Shaping a nanobody against the gamma subunit of sarcosine oxidase

The target is the gamma subunit of sarcosine oxidase from an unclassified Mesorhizobium, or possibly one domain of it.

Target sequence: MTDLSHGRTAIRIAGPKAEWVLAKFFAIDFALPAFPIGSGRSTTHHDVFAQIQRTGADQFDIYVFRSFARSFWKALCHASEEVGYEVQ

The site combines a strand, Ala10 to Ala14, with two helical stretches, one bearing Ala18 and Val21 and the other Trp73, Leu76, Cys77, Ser80 and Glu81. The binder is a nanobody, numbered sequentially along its chain.

Starting sequence: QVQLQESGGGLVQAGGSLRLSCAASGRTSGIIFMAWFRQTPGKEREFVAAIIWSVGVTLYADSVKGRLTISRGNAKNTVSLQMNVLKPDDTAVYYCAAALRGRPELFSYWGQGTQVTVSS

Co-folded model of the target and the binder:
Amino acid sequence: MTDLSHGRTAIRIAGPKAEWVLAKFFAIDFALPAFPIGSGRSTTHHDVFAQIQRTGADQFDIYVFRSFARSFWKALCHASEEVGYEVQ
Amino acid sequence: QVQLQESGGGLVQAGGSLRLSCAASGRTSGIIFMAWFRQTPGKEREFVAAIIWSVGVTLYADSVKGRLTISRGNAKNTVSLQMNVLKPDDTAVYYCAAALRGRPELFSYWGQGTQVTVSS
């Protein structure tokens, strides 16, 4: 299977704690002064490239290669448990 | 041990709206995500939207952002998918799914699905 369409999957993440969730597995400063609305960053997690754009105060668009999808969901699950544990 | 029941599917004209609902019952305390996926015949199941249960953070596939909204429903352990400005390409069987702590598969529980058909 060739990945001719784009080679990337795009996901929008939103909510008051979106920065907190993203910070659990991407090593960049997501705070608004360091990551203004309309700006983007490229980063990696376990050798998987991601492009992340802030599209609003509590909203980001994340672009990852198709092969990342399973790893991304697994990492997000792990990060979500940590955030949930901390707020309980 | 978790059961998921979808409702709200049906036939709608392009540009119209539907609201899908999914209720989780049984051993629901371990739910991490609730999510919607969709599938058309002959294609792989496609992620649509998810909500991280503990913190309410929502995620959306690019193809549906701005048109579909996932939220917690009125009833306990219920999620809704508000679907606006529907297009024929949104025609699919929509599945509710749950990810639970401690399961080897990420999404281990699935509903039976509800058909959404968007006519032009």

All structures and binding changes here come from computation, and none from experiment. Each round makes substitutions in the parent sequence, the best design so far, and is judged against it.

Consider first A50I, in CDR2. The predicted affinity for the target falls sharply. The binder's Ala50 rests against the target's Trp73, whereas the isoleucine variant has no reliably modelled binding position. A larger, branched side chain probably lacks room beside the indole ring.

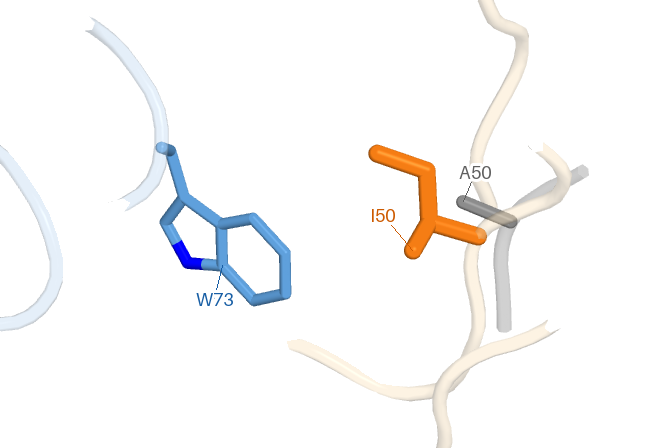
A50I beside the target's Trp73, with the old side chain gray, the new one orange and target residues blue, as in all the close-ups. Each close-up shows one of several predicted models, with close polar atoms joined by dashes; the text counts only contacts that most of the models share.

The modelled grip of the V55Y/L59M variant loosens greatly. Both positions lie in CDR2, where Val55 touches the target's Lys17 and Val83, and Leu59 sits against its Ile11, Ile13 and Leu76. The variant cannot be placed with confidence, and this round alone cannot divide the blame.

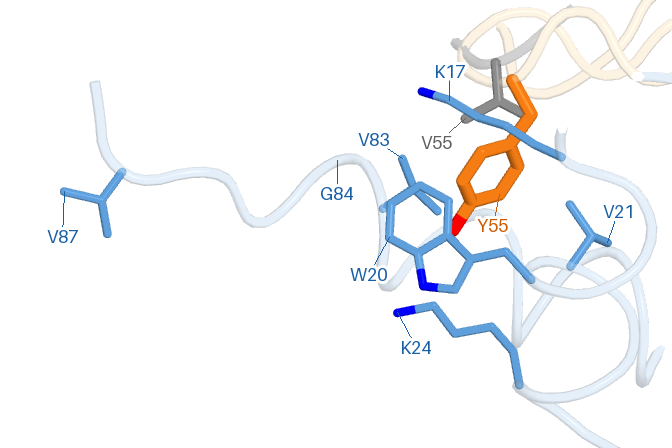
V55Y with the target's Lys17, Trp20, Val21, Val83 and neighbouring residues.

The bottom line on V55Y alone is poorer predicted binding, though the loss is smaller than for the pair. The binding position is again uncertain. A compact valine seems to suit the surface at the target's Lys17 and Val83 better than a long aromatic ring, and the comparison suggests that L59M added to the previous loss.

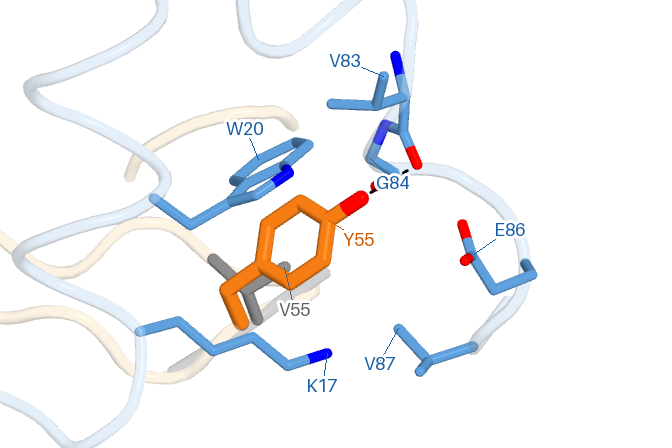
V55Y with the target's Lys17, Trp20, Val83, Gly84, Glu86 and Val87.

With A50M/L59N, the binder is predicted to hold the target far less firmly, and no trustworthy complex emerges. Methionine adds bulk where Ala50 met the target's Trp73, while asparagine brings a polar amide to the nonpolar patch that Leu59 covered. Either could be responsible.

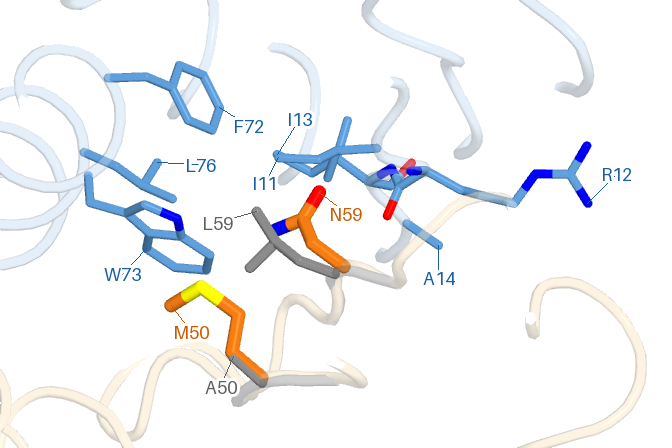
A50M/L59N laid onto the parent's pose, near the target's Ile11, Ile13, Trp73 and Leu76.

The I32L/L59E variant is expected to be much less able to bind. In the parent, Ile32 of CDR1 lies against the target's Ser80 and Glu81; the variant's contacts are unresolved. Burying a glutamate among the target's Ile11, Ile13 and Leu76 would cost hydration without supplying a charge partner, although the change of shape at position 32 may also matter.

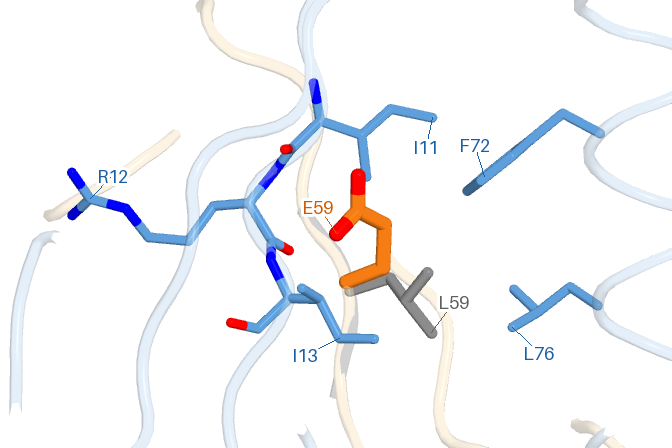
L59E laid onto the parent's pose, near the target's Ile11, Ile13, Phe72 and Leu76.

Next comes A50V, which lowers the computed affinity steeply and leaves no dependable binding position. Valine is only modestly larger than alanine. Since every enlargement tried here fares badly, the space between this position and the target's Trp73 appears very tight.

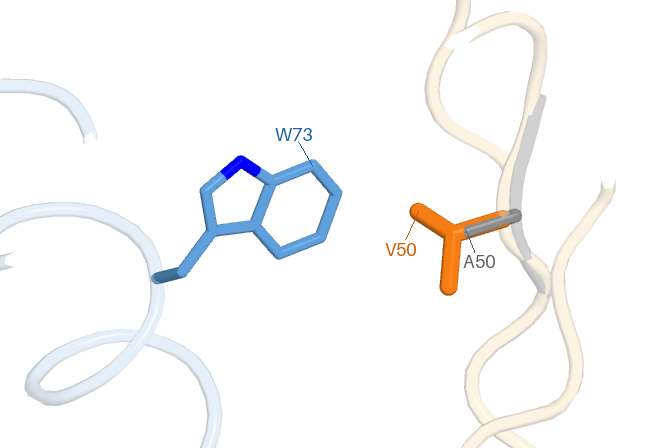
A50V laid onto the parent's pose, beside the target's Trp73.

With the CDR3 substitution A99H, the predicted grip tightens. The binder's Ala99 has no consistent contact with the target, but histidine reaches Cys77. The ring plausibly fills space left empty against the helix. A99H enters the parent sequence.

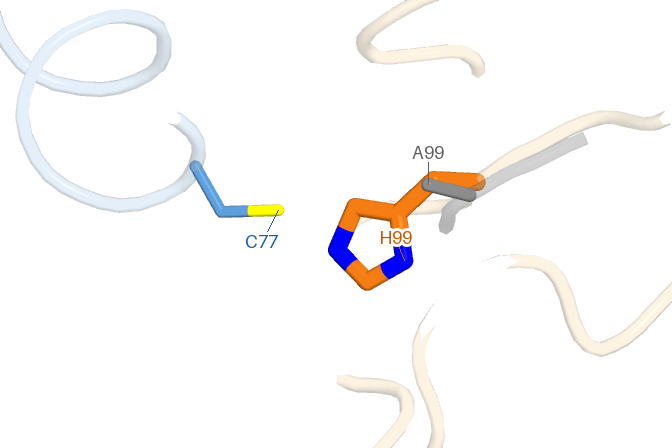
A99H beside the target's Cys77.

For I32P, the verdict is much poorer predicted binding. In the current parent, Ile32 leans on the target's Glu81, while the proline variant finds no convincing placement. Proline shortens the side chain's reach and constrains the backbone, either of which could disturb CDR1.

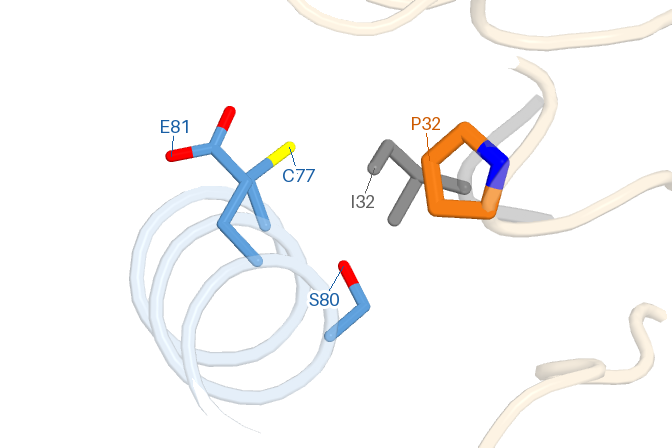
I32P with the target's Cys77, Ser80 and Glu81.

Carrying V57Y, the binder holds the target far less firmly in the model. Val57 of CDR2 nestles among the target's Ile13, Lys17, Ala18 and Val21, where the strand gives way to a helix. With tyrosine the complex becomes uncertain, probably because a recess suited to valine cannot take the ring.

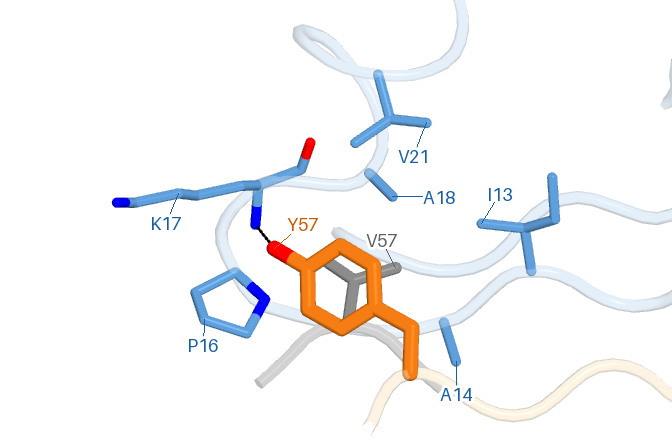
V57Y with the target's Ile13, Lys17, Ala18, Val21 and neighbouring residues.

I52K is expected to leave the binder much less able to bind. Ile52 of CDR2 spans the target's Val21 and Ser80, touching both helices, and the lysine variant has no reliable placement. A flexible, charged side chain is likely a poor replacement for a nonpolar wedge.

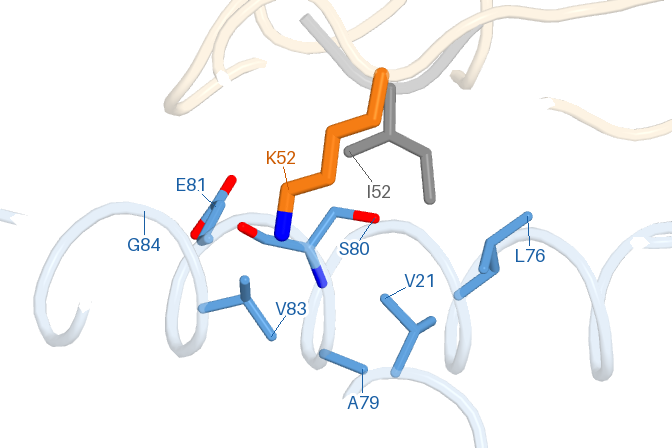
I52K laid onto the parent's pose, near the target's Val21, Leu76, Ser80 and Glu81.

Consider L59M/F107L. The predicted affinity is lowered. Met59 keeps leucine's contacts with the target's Ile11, Ile13 and Leu76, but in CDR3 Leu107 fails to maintain the contact that Phe107 makes with the target's Trp73. The binder's Val57 also loses touch with the target's Ile13. The missing aromatic contact is a plausible cost, but it is not tested separately.

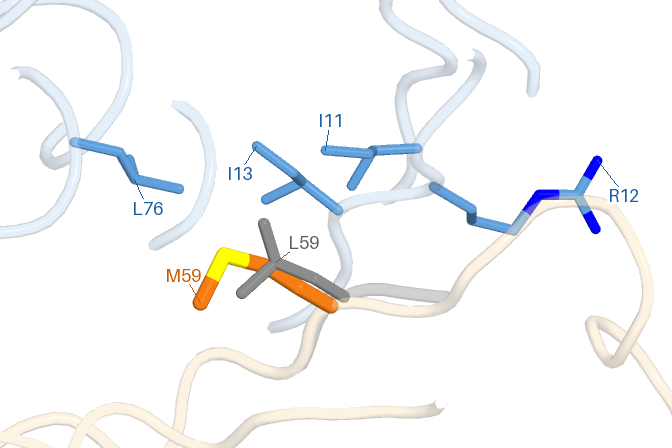
L59M with the target's Ile11, Arg12, Ile13 and Leu76.

The computed grip of the I52R variant loosens markedly. Ile52's fit against the target's Val21 and Ser80 again gives way to an uncertain complex. Arginine and lysine together suggest that this position dislikes length and positive charge, even with the target's acidic Glu81 nearby.

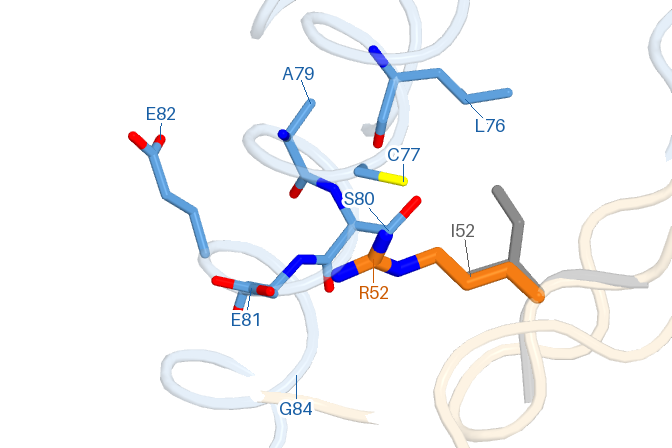
I52R laid onto the parent's pose, near the target's Leu76, Ser80, Glu81 and Glu82.

The bottom line on G102N, in CDR3, is essentially unchanged predicted binding. Gly102 only grazes the target's Glu81, whereas Asn102 hydrogen-bonds to it through the backbone, and the binder's Arg101 gains contact with the target's Tyr85. The new bond may merely replace one to water. The parent keeps glycine.

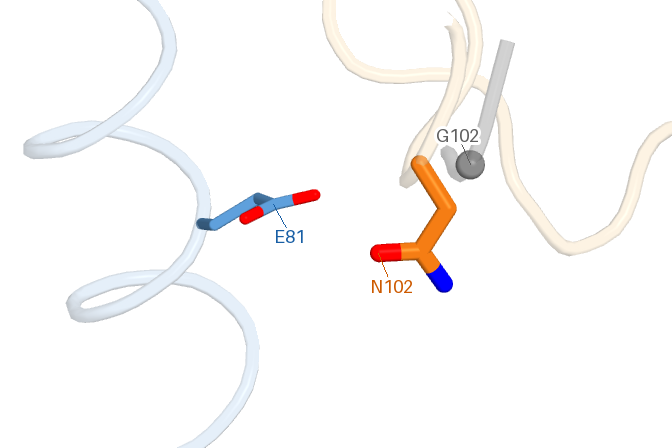
G102N beside the target's Glu81.

With F33L/T58V, the binder is predicted to hold the target much more firmly. In CDR1, Phe33 touches the target's Trp73 and Cys77, and Leu33 keeps only Cys77. In CDR2, Val58 preserves the backbone-to-backbone hydrogen bond with the target's Ala14 and trades threonine's additional hydrogen bond for nonpolar contact with that residue. The binder's Arg101 also comes to rest on the target's Glu81.

Relief of crowding near Trp73 and a better fit at Ala14 are both possible explanations, but neither substitution is tried alone. Both pass into the parent sequence.

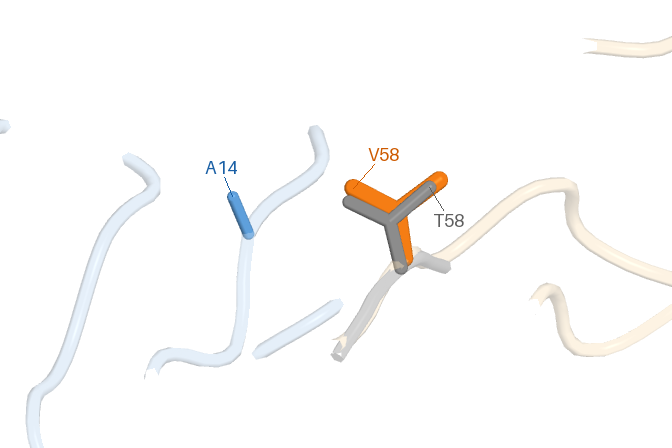
T58V beside the target's Ala14.

The R101Y variant is expected to bind about as well as its parent. Tyrosine lies against the target's Glu81 as arginine did, suggesting that positive charge is not essential at this CDR3 position. The binder's Leu33 gains contact with the target's Ser80, and His99 a hydrogen bond to Glu81, without evident benefit. Arg101 stays.

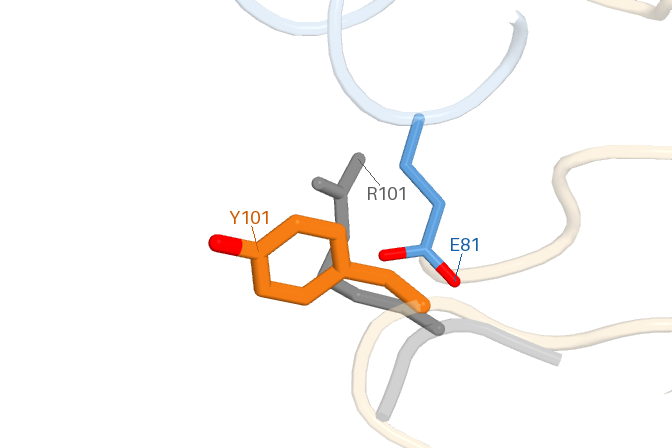
R101Y beside the target's Glu81.

Now take L59M on its own. The modelled affinity is lowered. Methionine touches the same target residues as leucine, Ile11, Ile13 and Leu76, so the contacts do not explain the loss. Leucine's branched, less flexible shape may fit better, a reading consistent with the losses in every variant that replaces it.

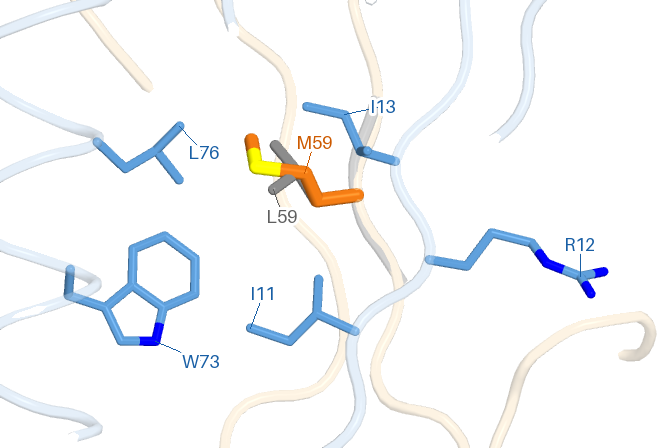
L59M with the target's Ile11, Arg12, Ile13, Trp73 and Leu76.

With L106P, in CDR3, the predicted grip tightens. Leu106 touches the target's Trp73, Lys74 and Cys77; proline retains Trp73 and Lys74 but gives up Cys77. Elsewhere, the binder's Glu105 forms a salt bridge with the target's Arg70, His99 hydrogen-bonds to Glu81 and Leu33 reaches Ser80, while Arg101 leaves Glu81. Proline may stiffen the loop in a shape that favors these pairings. L106P is kept.

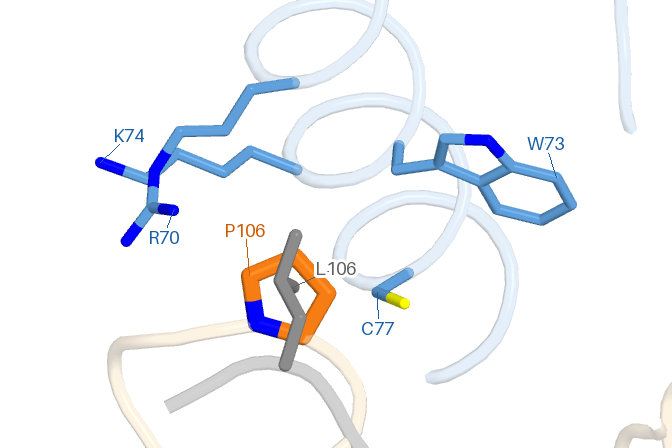
L106P with the target's Arg70, Trp73, Lys74 and Cys77.

The best design overall is therefore F33L/T58V/A99H/L106P. It is predicted to bind far better than the starting nanobody, and its interface is modelled with confidence.

Final sequence: QVQLQESGGGLVQAGGSLRLSCAASGRTSGIILMAWFRQTPGKEREFVAAIIWSVGVVLYADSVKGRLTISRGNAKNTVSLQMNVLKPDDTAVYYCAAHLRGRPEPFSYWGQGTQVTVSS

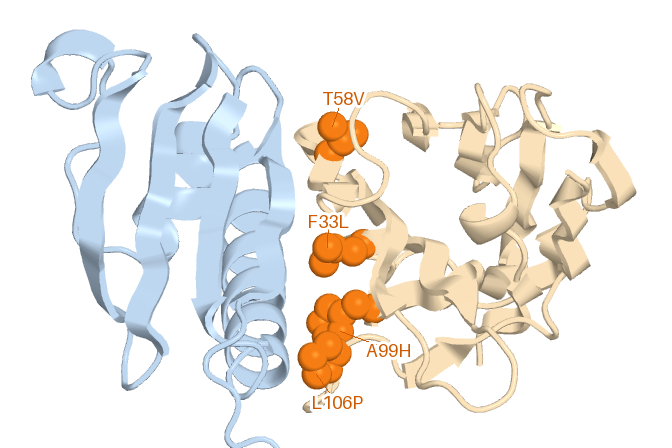
The final complex, with the target pale blue, the binder pale orange and the side chains that differ from the start as orange spheres.

The predictions favor a binder that pairs its backbone with the target's strand, using Val58, Tyr60 and Asp62 opposite Ala14, Arg12 and Ala10, with the binder's Lys65 forming a salt bridge to the target's Asp61. Beside this pairing, CDR2 does best with aliphatic side chains of closely matched size: Leu59 on the target's Ile11, Ile13 and Leu76, Ile52 between the helices, and valines at 55 and 57 around the target's Lys17.

Along the target's long helix, the favored design sets Phe47, Pro106 and Phe107 against Trp73, and Ile32, Leu33 and His99 across Cys77, Ser80 and Glu81. Its polar links include His99 to the target's Glu81 and Glu105 to the target's Arg70 and Lys74. Binder positions 101 and 102 tolerate the changes tried. The predictions argue against anything larger than alanine at 50, tyrosine at 55 or 57, long basic side chains at 52, proline at 32, and replacing Leu59, even with methionine.